A nanobody against a bacterial four-helix bundle protein

The starting design was a nanobody that lay along the helices of its target, a bacterial four-helix bundle protein. All structures and binding outcomes described here came from prediction, and none was measured.

Target sequence: MELVVAVYQATSKFPQNEQYGLTSQLRRAAVSVPANIAEGAARNGSKEFLHFLGIASGSLSELDTLIDLSRQLGYLENTEELNGKIDDVGGLVMGLASSIRRKL

Starting nanobody: QVQLQESGGGLVQAGGSLRLSCAASGRTSGLLSMGWFRQAPGKEREFVATVLPVLDMEVYADFVKGRFTLSRDNAKNMVYLQMNSLKPEDTAVYYCGAIQRLSRGNPGNYEDYWGQGTQVTVSS

Folding the sequences together gives this model.
Amino acid sequence: MELVVAVYQATSKFPQNEQYGLTSQLRRAAVSVPANIAEGAARNGSKEFLHFLGIASGSLSELDTLIDLSRQLGYLENTEELNGKIDDVGGLVMGLASSIRRKL
Amino acid sequence: QVQLQESGGGLVQAGGSLRLSCAASGRTSGLLSMGWFRQAPGKEREFVATVLPVLDMEVYADFVKGRFTLSRDNAKNMVYLQMNSLKPEDTAVYYCGAIQRLSRGNPGNYEDYWGQGTQVTVSS
Repeated sequence: MELVVAVYQATSKFPQNEQYGLTSQLRRAAVSVPANIAEGAARNGSKEFLHFLGIASGSLSELDTLIDLSRQLGYLENTEELNGKIDDVGGLVMGLASSIRRKL
Repeated sequence: QVQLQESGGGLVQAGGSLRLSCAASGRTSGLLSMGWFRQAPGKEREFVATVLPVLDMEVYADFVKGRFTLSRDNAKNMVYLQMNSLKPEDTAVYYCGAIQRLSRGNPGNYEDYWGQGTQVTVSS
């Protein structure tokens, strides 16, 4: 869970008054991504998997927005590495969905 | 672009085991996932299991119930599926699939690639 670990590490330096604000929101969004991929994979059927991939995609979009907000607020200086990880996970989610829909 | 080749399929008695291999060749950089789907005659393709290096995890469909195990050899760009306690309903063509980043960008370019498939037949 390299993305999740990176988010926890990045938010560990946030001000204490964000403990129940941005820190919590970022970590929750980050954890939701792999959790929903695993949940969808475990379900019986392609429609269920696609549903959970949609949820993971939404959580990833929230994470992306909150990372950018954190940079604008000055809590993060350089987000290039995090942005790359977010983009790759997005490509993974879209690729898994495409693989499920594809007729062989 | 990546090229995938499956091997290890065959005919096996119920309760038996097989190990499938998937070799990646060609352009192997940017691989986000590498794993297995299967398709039985007259059925839709279904997910079996995949390695997700980009998230440092493996995921499995529920129907494998710990009977199938993924492993990998990164030096050889290989992913293996160890299939134990095989049942007749596991009979299918097993396909190796991968998701590869072709380029970064906004948005980046990501594609899925597939092998030709390997037949697994489990007799009672």

Residues are numbered sequentially along each chain, without an antibody numbering scheme. The binder's L32 in CDR1, L52, V54 and L55 in CDR2, and I99 in CDR3 surrounded target L92. Next to them, binder R101, R104 and Y110 made polar contacts with target D88. The binder's V59 and framework F47 covered the area around target A41, while its F37, D112 and W114 met target S99.

Trial 1. R104I replaced a CDR3 arginine that formed a salt bridge with target D88 and a hydrogen bond to the backbone of G84. The substitution was predicted to be strongly deleterious, and no reliable complex emerged. Isoleucine can make neither interaction, which suggested that this acidic part of the target needed a polar partner.

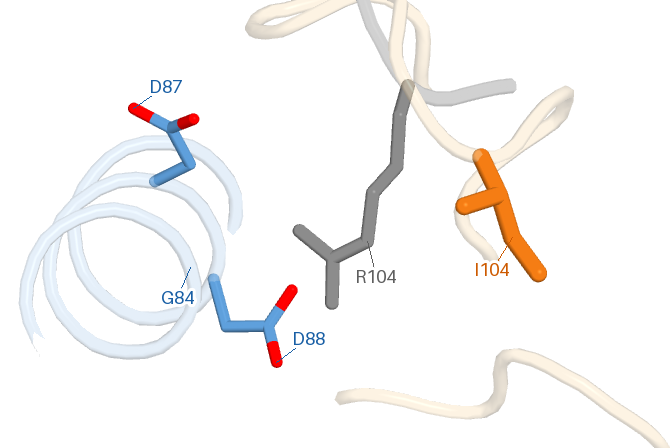
R104I near target G84, D87 and D88, with the old side chain gray, the new one orange and the target's residues blue. Each close-up shows one of several predicted models, with close polar atoms joined by dashes; the text counts only contacts that most of the models share.

Trial 2. V54Y enlarged a CDR2 residue that rested against target D88 and L92. It came out far behind in the prediction, without a well-defined binding position. The space occupied by valine was probably too tight for an aromatic ring.

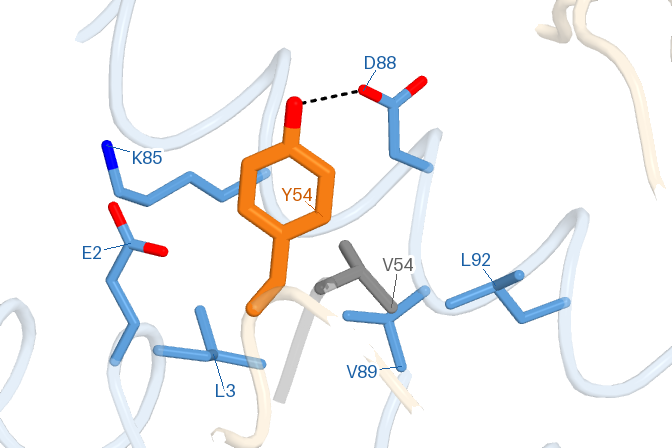
V54Y beside target D88, V89 and L92.

Trial 3. G30N+R101G+D112N altered a CDR1 glycine with no steady contact and two CDR3 residues. Binder R101 had a salt bridge to target D88, while binder D112 paired with target R102 and hydrogen-bonded to S99. The combination was predicted to strengthen binding and became the best design so far. Binder N112 hydrogen-bonded to target S98 and S99, N30 grazed D88, and G101 had no steady partner. Elsewhere in CDR3, G105 and P107 reached target D87 and G90, and Y110 traded its hydrogen bonds for contact with M94. A better-seated loop may have outweighed the lost salt bridges, but no single substitution could be credited.

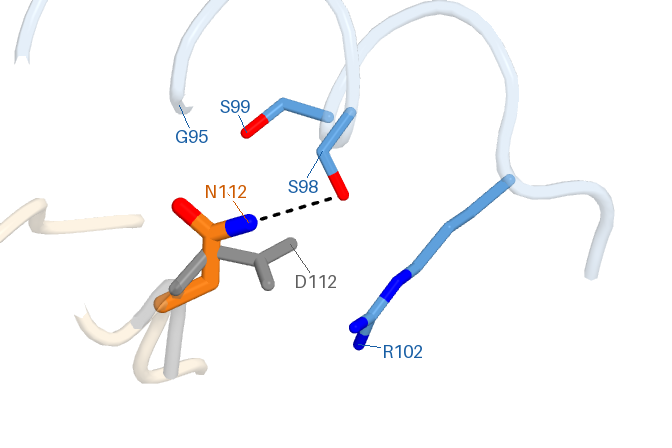
D112N near target S98, S99 and R102.

Trial 4. Y110F removed the hydroxyl from a CDR3 tyrosine lying against target M94, G95 and S98. The change was predicted to be neutral and was not kept. Phenylalanine touched the same residues, so the ring appeared to do the useful work.

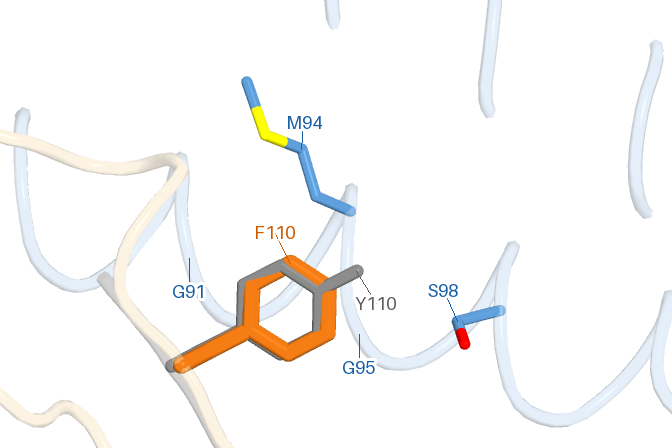
Y110F with target G91, M94, G95 and S98.

Trial 5. V54A+R104P trimmed the valine beside target D88 and L92 and replaced the arginine that touched G84 and paired with D88. The pair was predicted to weaken binding. Binder A54 made only glancing contacts, P104 made no steady ones, and L55 slipped off target L92. Thinner packing and the missing salt bridge were both plausible causes.

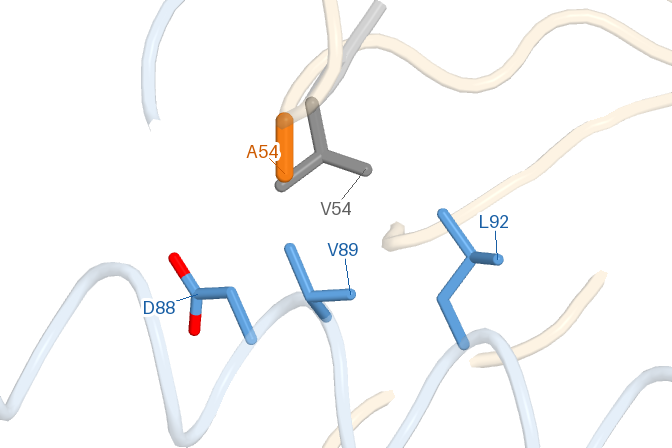
V54A near target D88, V89 and L92.

Trial 6. V54A+N112V combined the same trimming with replacement of the asparagine bonded to target S98 and S99. This variant also fell behind the best design so far in the prediction. Binder V112 touched target G95 but could not offer side-chain hydrogen bonds, and L55 again left target L92. That recurring loss suggested that V54 helped seat CDR2, although V54A was never tried alone.

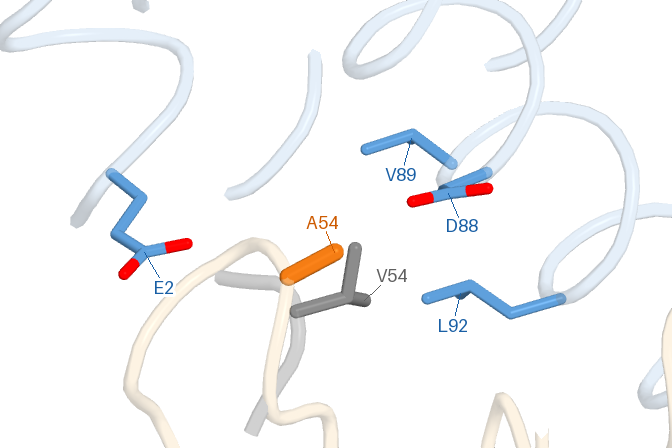
V54A with target E2, D88, V89 and L92.

Trial 7. G105K+P107R changed a CDR3 glycine whose backbone bonded to target D87 and a proline that rested on target G90. Predicted binding was about the same, and neither substitution was retained. Both new side chains only brushed D87. Positive charge near an acid apparently added little without a settled salt bridge.

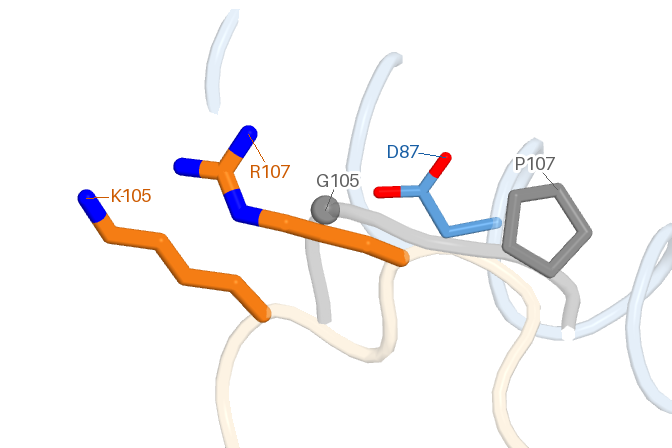
G105K+P107R near target D87, with the old binder laid onto the new pose.

Trial 8. V59W placed tryptophan where a CDR2 valine met target A38 and A41. It was predicted to weaken binding greatly, leaving no dependable model of the complex. Those alanines let the binder approach the helix closely, and an indole ring probably could not fit.

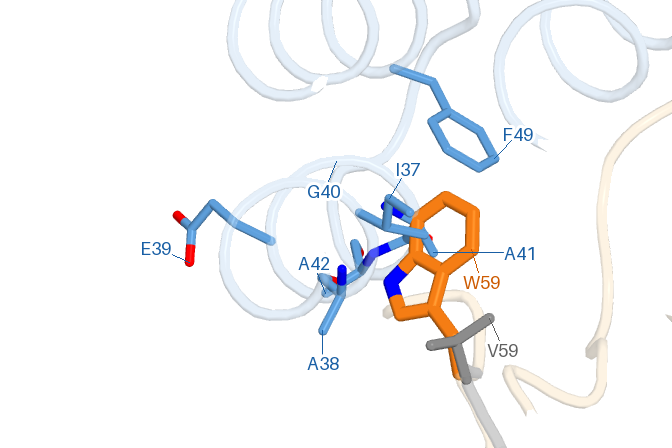
V59W near target A38 and A41, with the variant laid onto the earlier pose.

Trial 9. N30H+L32Y+R104A changed the asparagine grazing target D88, the CDR1 leucine against D88, G91 and L92, and the arginine paired with D88. Together they were predicted to be severely deleterious, and the binder could not be placed reliably. Crowding by tyrosine or loss of the salt bridge might have been responsible, but the effects were inseparable.

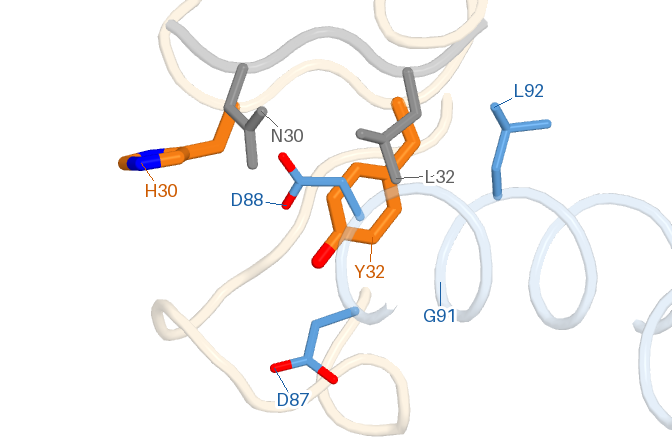
N30H and L32Y near target D88, G91 and L92.

Trial 10. L55Y+G108S changed a CDR2 leucine touching target V89 and L92 and a CDR3 glycine with no steady contact. The variant came out ahead in the prediction and became the best design so far. Binder Y55 kept both partners and extended to target E2 and P34, while S108 remained unengaged. Binder R104 and N109 also gained contacts with target D87. The ring's broader coverage was a plausible explanation, though serine could have helped by shaping CDR3.

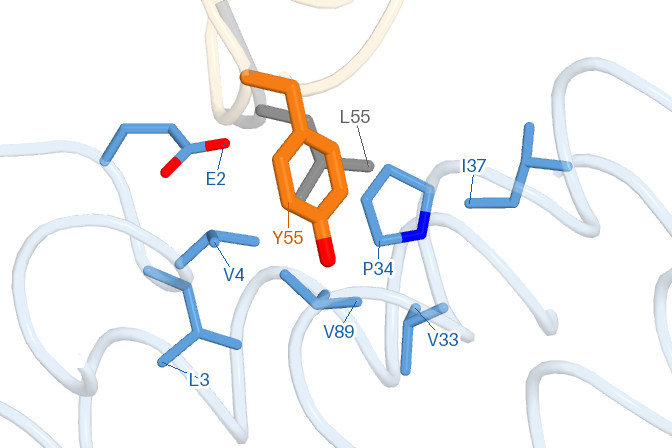
L55Y near target E2, V33, P34 and V89.

Trial 11. I99F enlarged the CDR3 isoleucine seated on target G95 and L96. The substitution was predicted to be highly deleterious. Phenylalanine touched the same residues, but binder N30 lost its hydrogen bond to target D88, and binder L32 lost D88 and G91. The larger side chain seemed to have pushed neighbouring CDR1 out of place.

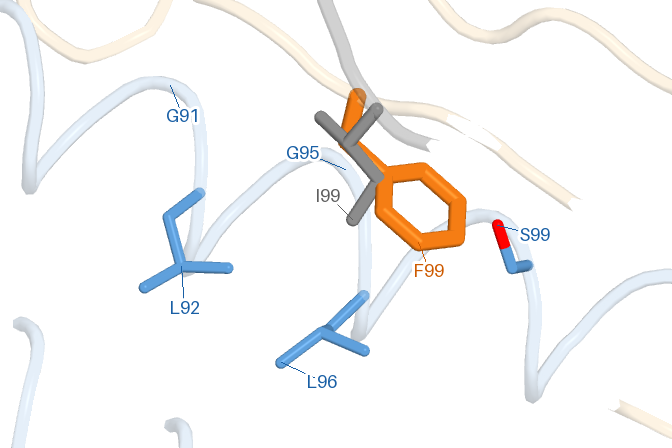
I99F near target G95, L96 and S99.

Trial 12. P53F replaced a CDR2 proline that had no steady contact with the target. It was predicted to be beneficial and was carried forward in the best design so far. Phenylalanine made no steady contact either, and binder M57 lost its packing against target P34. The contacts did not explain the gain, which may have come from the loop's conformation.

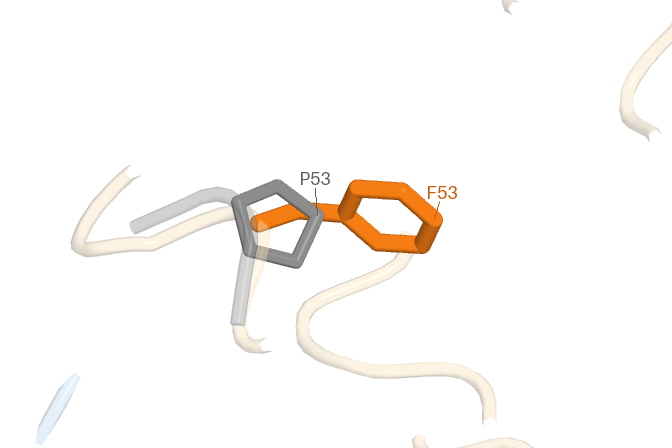
P53F, with no target residue close enough to be drawn.

Trial 13. N30Q+Y55N+M57Y altered the asparagine bonded to target D88, the tyrosine now spanning target M1, V33, P34, V89 and L92, and a methionine skimming M1, P34 and A38. The prediction put this variant far behind and gave it no trustworthy binding position. A small polar residue was probably a poor match for the hydrophobic patch under Y55, although the other substitutions may have contributed.

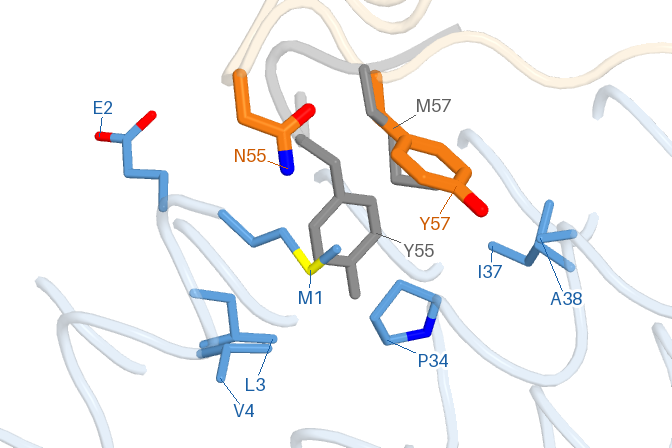
Y55N and M57Y near target M1, P34 and A38, with the variant laid onto the earlier pose.

Trial 14. N112S shortened the residue that now hydrogen-bonded to target S99 and the backbone of G95. The effect was predicted to be neutral, and asparagine stayed. Serine touched both residues only lightly, suggesting that these hydrogen bonds were dispensable when the replacement was small and polar.

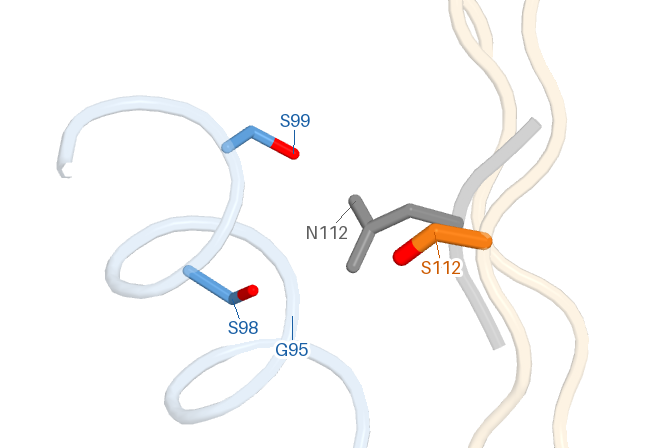
N112S near target G95, S98 and S99.

Trial 15. I99S put a small polar side chain in place of the isoleucine against target G95 and L96. It was predicted to weaken binding. The new serine lost L96 and scarcely reached G95, probably leaving that nonpolar site underfilled.

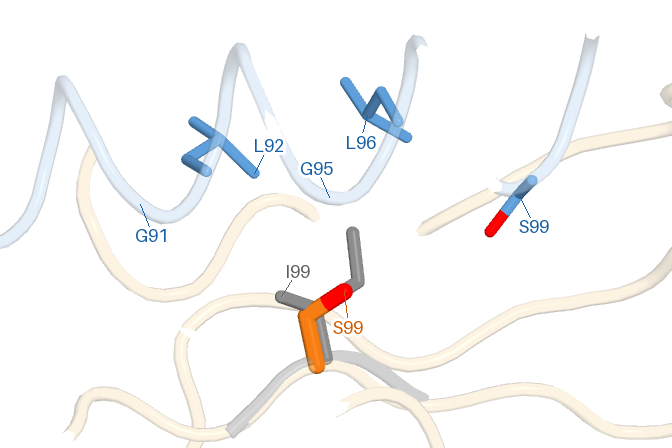
I99S near target L92, G95 and L96.

Trial 16. Y55H+I99L changed the tyrosine across the patch around target P34 and V89, along with the isoleucine on G95 and L96. The pair came out far behind in the prediction, with no convincing complex. Histidine is smaller and more polar than tyrosine, and leucine branches differently from isoleucine, so either could have spoiled the fit.

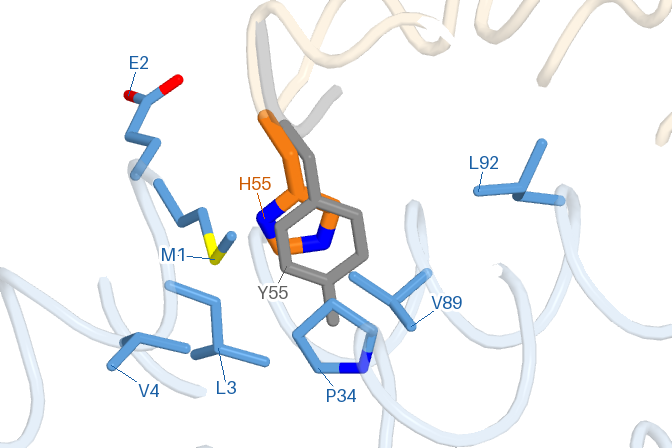
Y55H near target P34, V89 and L92, with the variant laid onto the earlier pose.

Trial 17. Y55V+R104D shortened the same tyrosine and reversed the charge of the arginine, which by now paired with target D87. This was predicted to weaken binding sharply. Binder V55 held target V89 and L92 but gave up M1, V33 and P34, while D104 had no steady contact. Repulsion from target D87 and D88 probably compounded the reduced coverage.

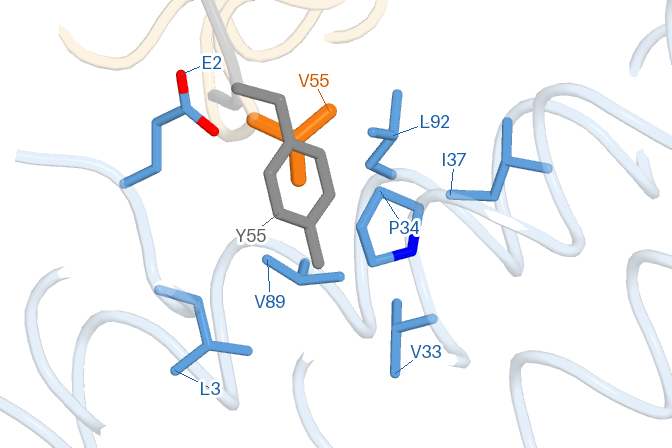
Y55V near target V33, P34, V89 and L92.

Trial 18. Y55L+I99N restored the original leucine at the patch around target P34 and V89 and replaced the isoleucine on G95 and L96. The combination was predicted to be deleterious. Binder L55 no longer reached target M1 or V33. Binder N99 kept target G95 and bonded to the backbone of G91, but lost L96. The new hydrogen bond apparently did not repay the lost nonpolar contact.

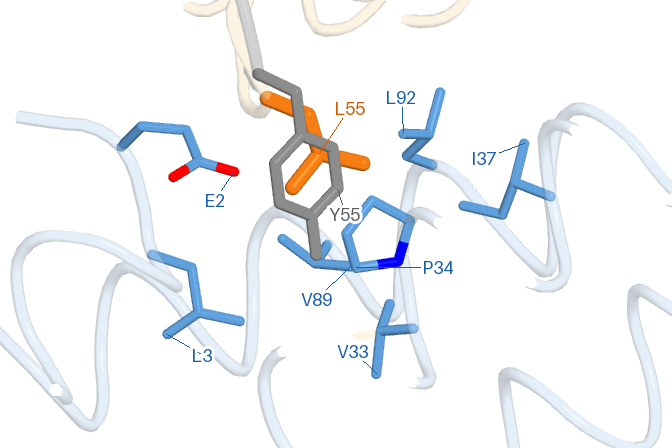
Y55L near target V33, P34, V89 and L92.

Trial 19. L52D+I99H replaced the CDR2 leucine against target L92 and the isoleucine against G95 and L96. Predicted binding fell steeply, and no credible arrangement was found. Burying an acid and a polar ring against target leucines was probably costly, though their separate shares were unknown.

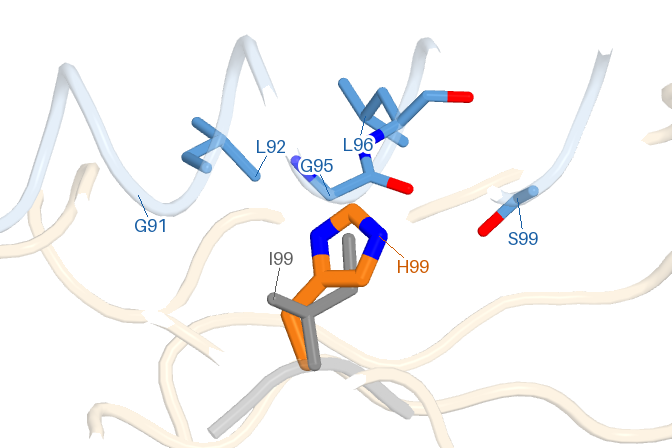
I99H near target L92, G95 and L96, with the variant laid onto the earlier pose.

The best design overall came from trial 12 and carried G30N+P53F+L55Y+R101G+G108S+D112N. It came out far ahead of the starting design in the prediction, with a confidently modelled interface.

Final nanobody: QVQLQESGGGLVQAGGSLRLSCAASGRTSNLLSMGWFRQAPGKEREFVATVLFVYDMEVYADFVKGRFTLSRDNAKNMVYLQMNSLKPEDTAVYYCGAIQGLSRGNPSNYENYWGQGTQVTVSS

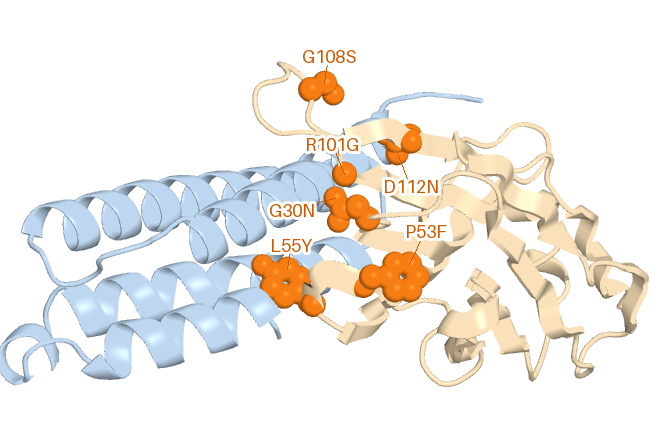
The whole final complex, with the target pale blue, the binder pale orange and side chains that differ from the start as orange spheres.

The predictions favored a closely fitted nonpolar center, with binder L32, L52 and V54 around target L92 and binder I99 on target G95 and L96. Size mattered, since no replacement tried at binder positions 54 or 99 held up, alone or in combination. Binder position 59 suited a compact valine against target A38 and A41. Aromatic rings were favored at binder position 55, where tyrosine spanned the patch from target M1 and P34 to L92, and accepted at 110, where tyrosine or phenylalanine lay over target M94 and G95. Phenylalanine at binder position 53 helped without steady target contact.

Around this center, the predictions favored binder R104 facing the acidic target D87 and D88, supported in the final design by hydrogen bonds from binder N30 and N109. Asparagine or serine served at binder position 112, near target S99. The changes to avoid were bulky rings at binder positions 54, 59 and 99, smaller or polar residues in the nonpolar center, and removal or reversal of the charge at binder position 104.